Interviewer: The target is a Bacillaceae arsenate reductase (thioredoxin-coupled): MTNNLLYFLSPHHNRSVIAEAWAEKSKLANWSFISSSWDGVMRDPLSIKAMQEVNIDLTTKPTQQLNNVLLEKASCIIAIYDFQNDPVPPLPSRFKNKLVQWNIPAPLKTSIDDIEKWAKYQEVCDTIAVNVKDLEGTLNFTY

The starting design is an 83-residue minibinder: MSRFEELAAAFVRDALGLSPEEIERRMREIEAAAEAEGRPFNFVEITELARRKLKDREDFARFLEIMAVLRKKYRAREFLGLQ

Co-folded model of the target and the binder:
């Protein structure tokens, strides 16, 4: 039995841990999942709230920074960030052949009220769920 | 305008006045339309439409509460294969 590692990354440990949590619910047999961040480890309370609404408790998942051991071990790396407004993942070029990138903007933090932030986190969580569900068709055929 | 888009627009227009049973029925129709059209089903388009149409902030917050309940039910079905 082959056990492949899927490593989710995002600038802060919100989008990547959301993806890890959805992937654990998916039908990706023979895969293990882990997530890290490359620019900080803060967990936004509104991301926790939006995932709680779908019965997923992010507080049980430890925060962690990008890890070179996990980069080497991973069969596939997925970087989740805003292509326009976030810095690119700081990965050595040797990982490029197993890197997938998802363009998913973070909620705005300075100019919108809490209701708009909540709507944006619901949208982020759902967008990630769709992307993770689509992996079932892609990863089952590739590996 | 596609059937999905027509149903989504009608749902946003009516949702705050619907019973829980009517909300669930409307959402199943929207889901069936998305499947028939080969499009991924998610709540982003519906929420963005509500943000444009529901200018009253309290009404939009009430709509987000409805969406939270629906997101819970839909994701349980999709990922757990139950209900």
């Amino acid at each position: 039995m082959t056990n492949n590692l899927l490593y989710f990354l995002s600038p802060h440990h919100n989008r990547s841990v959301i993806a890890e949590a959805w992937a654990e619910k998916s039908k990706l047999a023979n895969w293990s999942f882990i997530s890290s961040s490359w620019d900080g480890v803060m967990r936004d309370p509104l991301s926790i709230k939006a995932m709680q609404e779908v019965n997923i408790d992010l507080t049980t998942k430890p925060t962690q920074q990008l890890n070179n051991v996990l980069l080497e071990k991973a069969s596939c790396i997925i970087a989740i960030y805003d292509f326009q407004n976030d810095p690119v993942p700081p990965l050595p070029s040797r990982f490029k052949n197993k890197l997938v990138q998802w363009n998913i903007p973070a909620p705005l933090k300075t100019s919108i009220d809490d209701i708009e932030k909540w709507a944006k986190y619901q949208e982020v969580c759902d967008t990630i769920a769709v992307n993770v569900k689509d992996l079932e068709g892609t990863l089952n055929f590739t590996y | 305008m596609s059937r999905f888009e027509e149903l989504a627009a009608a749902f946003v227009r009516d949702a705050l006045g619907l019973s829980p049973e009517e909300i669930e029925r409307r959402m199943r129709e929207i889901e069936a339309a998305a499947e028939a059209e080969g499009r991924p089903f998610n709540f982003v388009e519906i929420t963005e439409l509500a943000r444009r149409k529901l200018k009253d902030r309290e009404d939009f917050a009430r709509f987000l509460e409805i969406m939270a309940v629906l997101r819970k039910k839909y994701r349980a079905r999709e990922f757990l294969g139950l209900q």

Where do they meet?

Designer: Mainly along the target's helix from Asp114 to Lys133, with neighbouring patches around Trp22 and Val54. The binder covers this site with its third and fourth helices and nearby loops. Every structure and binding effect discussed here is computed, not measured.

Interviewer: Before Arg75Tyr goes on the order sheet, does it hurt binding?

Designer: No, it is predicted to help. In the binder's fourth helix, Arg75 rests against the target's Trp22 and Val54 and forms a salt bridge with Asp126. Tyrosine keeps those neighbours, hydrogen-bonds to Asp126 and adds Ala129. A polar-tipped ring seems to suit this partly greasy spot, although binder Leu64 and Glu65 lose touch with target Trp118. This becomes the working design.

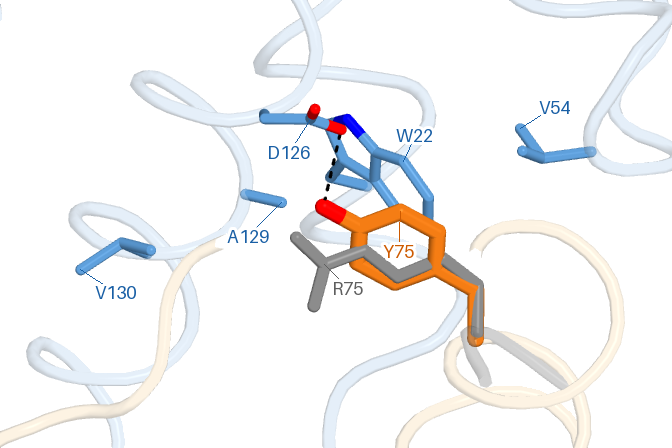
Arg75Tyr beside target Trp22, Val54, Asp126 and Ala129, with the old side chain gray, the new one orange and target residues blue. These views use one predicted model apiece and draw its polar contacts as dashes; the text counts only contacts that most of the models share.

Interviewer: Which way does Phe43Leu shift affinity?

Designer: Sharply downward, by prediction. Phe43, in the binder's third helix, lies against the target's Asp126, which leucine only grazes. The broad ring probably fills space that leucine cannot, so phenylalanine stays.

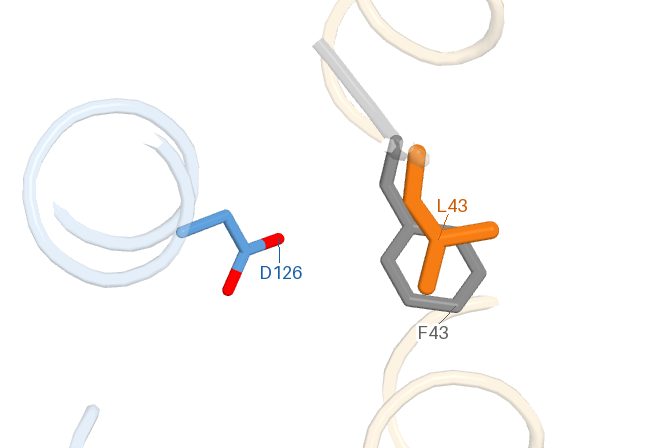
Phe43Leu beside target Asp126.

Interviewer: Does Arg71Gln make this a weaker binder?

Designer: Yes, a much weaker one in the prediction. Binder Arg71, in the fourth helix, forms salt bridges with the target's Glu53 and Asp126 and leans on Val54 and Gln122. Glutamine is shorter and uncharged, so presumably cannot tie those acids together. The variant has no dependable binding arrangement and is dropped.

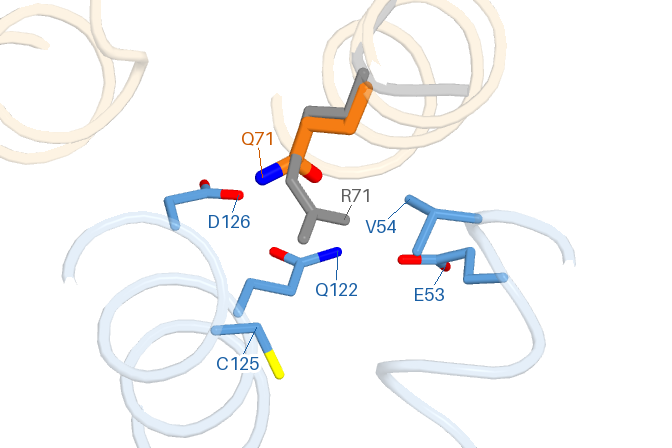
Arg71Gln laid onto the earlier design's pose, near target Glu53, Val54 and Asp126.

Interviewer: Does Glu48Gln weaken or strengthen the grip?

Designer: It strengthens the predicted grip. Glu48, in the binder's third helix, puts a negative charge near the target's Glu123. Glutamine is similar in size but neutral, and only brushes that residue, so the benefit is probably relief from repulsion. The change is kept.

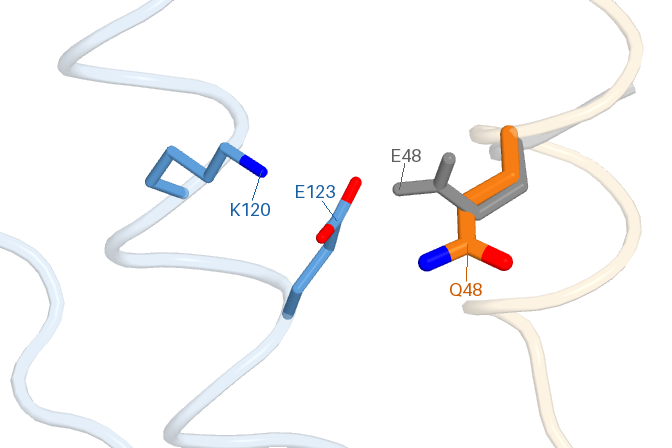
Glu48Gln near target Lys120 and Glu123.

Interviewer: Does Phe43Glu make it bind better?

Designer: No, predicted binding is far worse. The ring lying against target Asp126 gives way to an acid, which would likely repel it. No reliable placement emerges for this variant, and Phe43 remains.

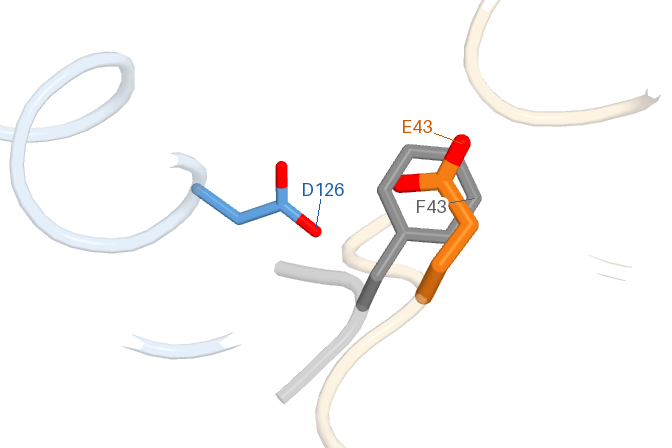
Phe43Glu beside target Asp126.

Interviewer: Say we engineer in Arg71Asn. Gain, loss or no real change?

Designer: A large predicted loss, again without a trustworthy pose. Asparagine is even shorter than glutamine and likewise lacks a charge to offer the target's Glu53 and Asp126. Arginine stays.

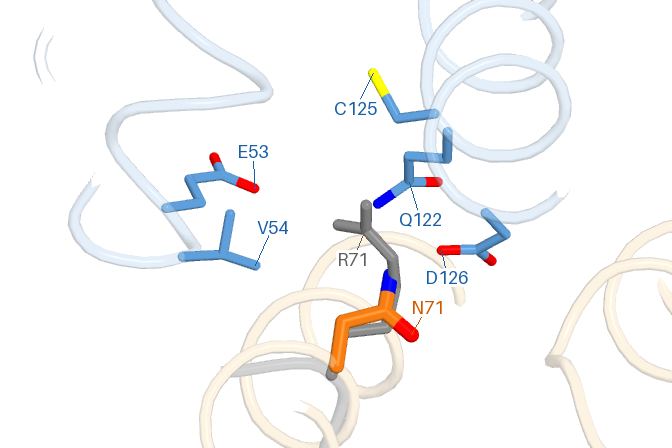
Arg71Asn near target Glu53, Val54 and Asp126.

Interviewer: Would ordering Tyr75Phe cost us binding?

Designer: Yes, binding is expected to suffer. The ring still meets the target's Trp22, Asp126 and Ala129, but without the hydroxyl it cannot hydrogen-bond to Asp126, and the Val54 contact goes too. Binder Phe43 also slips off Asp126. The hydroxyl appears to help seat this region, so we keep tyrosine.

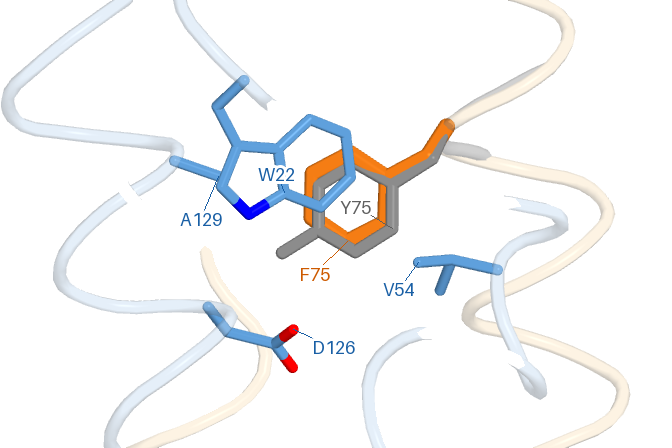
Tyr75Phe among target Trp22, Val54, Asp126 and Ala129.

Interviewer: Predict the direction for Val44Ala.

Designer: Upward; affinity likely rises a lot. Either side chain, in the binder's third helix, touches the target's Glu123. With alanine, though, binder Thr47 also reaches Glu123, Gln48 hydrogen-bonds to it, and Asn42 hydrogen-bonds to target Thr127. Some contacts fade elsewhere, but removing bulk seems to let this helix settle closer. Ala44 joins the working design.

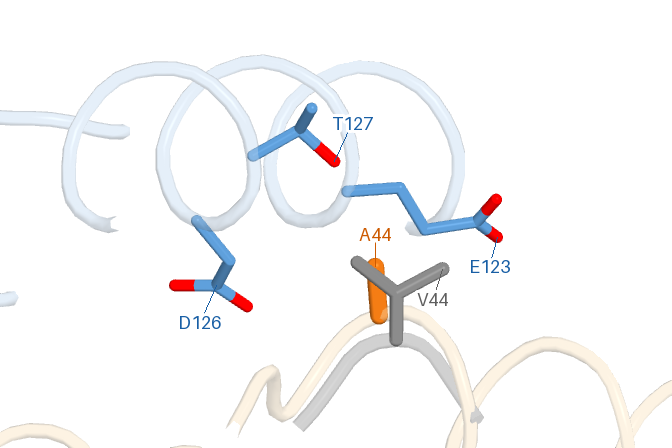
Val44Ala near target Glu123, Asp126 and Thr127.

Interviewer: Is the binder weaker with Tyr75Arg?

Designer: Yes, far weaker, as modelled. Arginine regains its salt bridge with target Asp126 and hydrogen-bonds to that residue's backbone, but leaves Val54. Binder Leu64 and Glu65 return to target Trp118, to no avail. Charge pairing apparently cannot replace the ring's fit, and Tyr75 stays.

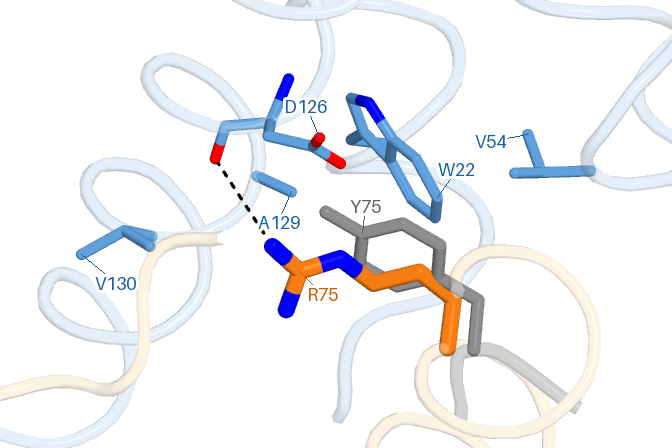
Tyr75Arg among target Trp22, Val54, Asp126 and Ala129.

Interviewer: What does Phe43Glu + Leu82Phe do to the grip?

Designer: It greatly weakens the computed grip. In the binder's tail, Leu82 has no steady partner, whereas phenylalanine spreads across the target's Trp22, Lys25, Ser26, Ala129, Val132 and Lys133. But Glu43 puts a negative charge beside target Asp126, and binder Tyr75 leaves Trp22. Glu43 is the likely culprit, given its earlier result; Phe82's own effect is unknown. Neither is kept.

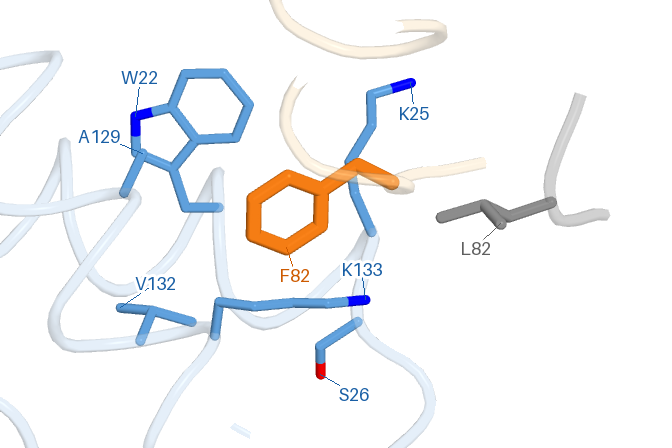
Leu82Phe near target Trp22, Lys25, Val132 and Lys133, with the old binder laid onto the new pose.

Interviewer: Is binding better with Glu78Lys + Leu80Pro?

Designer: Yes, predicted binding goes up. At the end of the binder's fourth helix, Glu78 only skims the target's Lys133, while Lys78 makes a backbone hydrogen bond with it. In the following loop, Leu80 has no lasting contact, while Pro80 nestles against target Ser26 and Lys27. Proline may steady the tail, but the credit cannot be divided. Both carry forward.

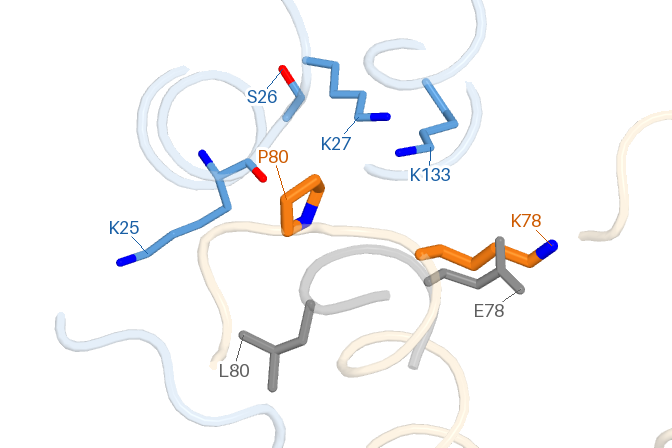
Glu78Lys + Leu80Pro near target Lys25, Ser26, Lys27 and Lys133.

Interviewer: Suppose we make Pro40Ala. Gain, loss or neither?

Designer: No real change is predicted. Pro40, in the loop before the binder's third helix, rests on the target's Val130, and alanine hardly reaches it. That contact seems to matter little. The working design keeps proline.

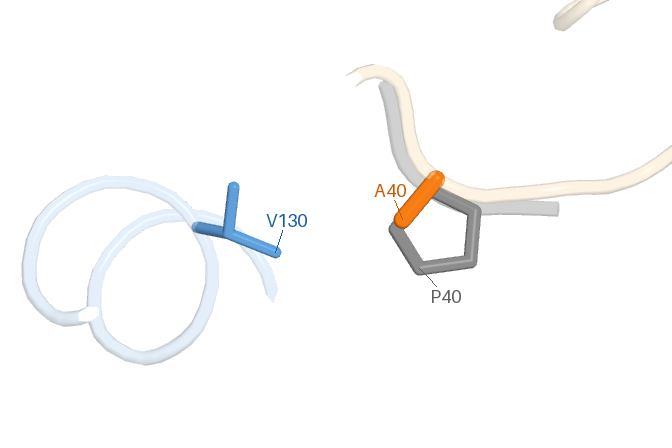
Pro40Ala beside target Val130.

Interviewer: If Leu82Met goes on the order, does binding suffer?

Designer: No, it is essentially neutral in the prediction. Binder Leu82 now lies against the target's Lys25, Asn55 and Ile56, and methionine does the same. Similar greasy side chains seem interchangeable here, and leucine stays.

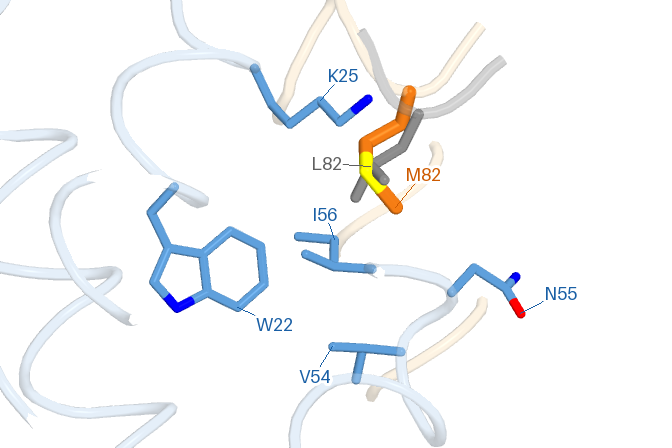
Leu82Met near target Lys25, Asn55 and Ile56.

Interviewer: Where does Phe41Leu + Lys78Gln move affinity?

Designer: In neither direction; it is likely unchanged. Binder loop position 41 only glances off the target's Val130 with either residue. Gln78 keeps the backbone hydrogen bond with target Lys133, which suggests that bond does not need lysine. The pair is not adopted.

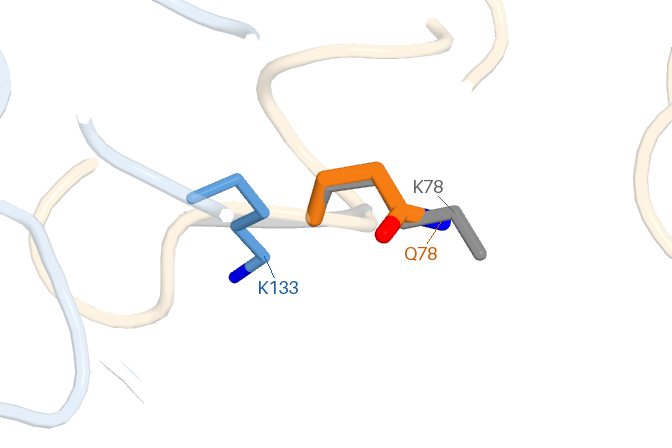
Lys78Gln beside target Lys133.

Interviewer: With the tail as it now stands, does Tyr75Arg give a weaker binder?

Designer: Yes, the prediction is much weaker. Arginine pairs with target Asp126 and touches Trp22 and Val54, but this time gives up Ala129. In each comparison, tyrosine spans this hydrophobic patch more completely, which may explain its advantage. It stays.

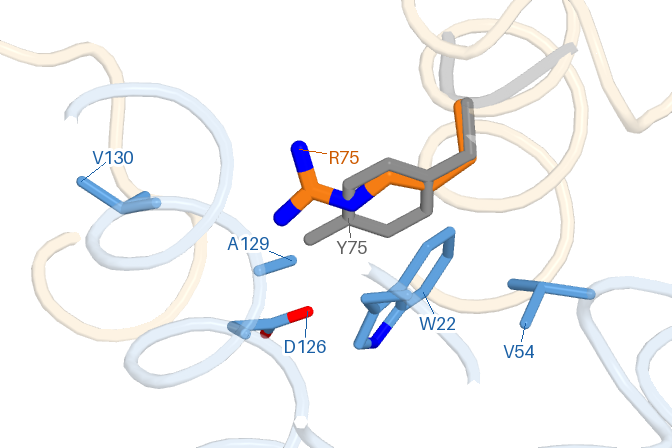
Tyr75Arg among target Trp22, Val54, Asp126 and Ala129.

Interviewer: Does Lys72Asn loosen or tighten the grip?

Designer: Neither; the modelled grip is essentially unchanged. Lys72, in the binder's fourth helix, makes only slight contact with the target's Glu53 and Asn55. Asparagine hydrogen-bonds to the backbone of Glu53, but may merely replace a bond to water. We keep lysine.

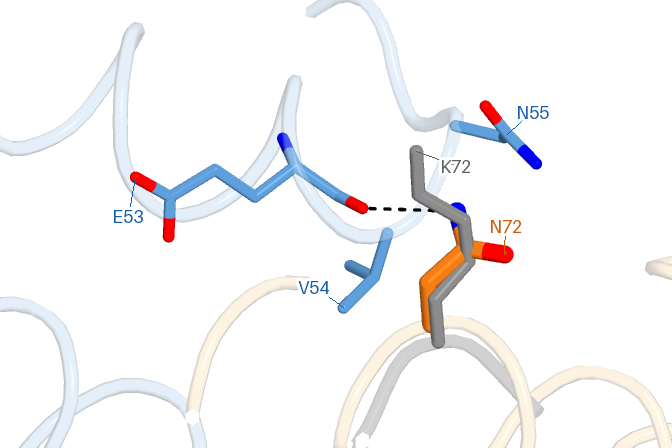
Lys72Asn near target Glu53, Val54 and Asn55.

Interviewer: Does Gln48Leu + Arg71Ala improve binding?

Designer: No, it is predicted to bind far worse. Binder Leu48 still touches target Glu123 but cannot hydrogen-bond to it. Ala71 abandons the salt bridges with Glu53 and Asp126 and scarcely reaches Val54. The other variants at 71 suggest that losing arginine does much of the damage, though Leu48 may contribute. Both are left out.

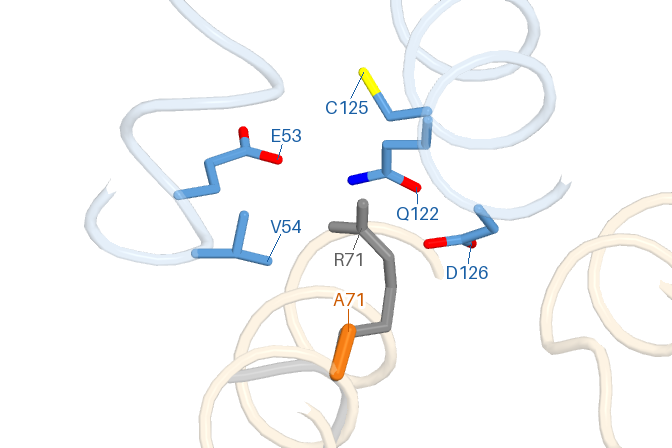
Arg71Ala near target Glu53, Val54 and Asp126.

Interviewer: Which design comes out best overall?

Designer: The one with Val44Ala + Glu48Gln + Arg75Tyr + Glu78Lys + Leu80Pro. It is predicted to bind far better than the start, and its modelled interface is a confident one.

Its sequence is: MSRFEELAAAFVRDALGLSPEEIERRMREIEAAAEAEGRPFNFAEITQLARRKLKDREDFARFLEIMAVLRKKYYARKFPGLQ

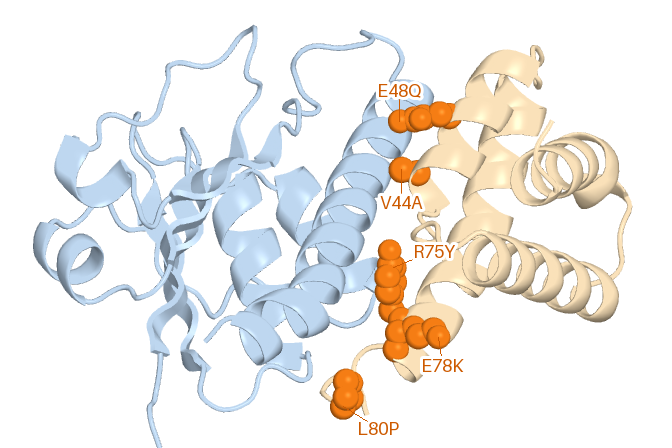
The final complex, with the target pale blue, the binder pale orange and the side chains that differ from the start as orange spheres.

Interviewer: So what does this target want from a binder?

Designer: The predictions favor three binder residues gathered around the target's Asp126. Arg71 offers a long, positive side chain that also reaches Glu53. Tyr75 provides a hydrogen bond and a ring against Trp22, Val54 and Ala129. Phe43 supplies a broad aromatic face.

Opposite the target's Glu123, they favor a small residue at binder position 44 and a neutral, polar one at 48. In the tail, they favor Lys78 with Pro80, which lies against the target's Ser26 and Lys27. Binder positions 40, 41, 72, 78 and 82 appear to tolerate the substitutions that leave their neighbours as they are, or in the case of 41 and 78, the paired change to leucine and glutamine.

Avoid acids facing the target's Glu123 or Asp126, extra bulk at 44, a short neutral residue at 71, and giving up either the ring at 43 or the ring or hydroxyl at 75.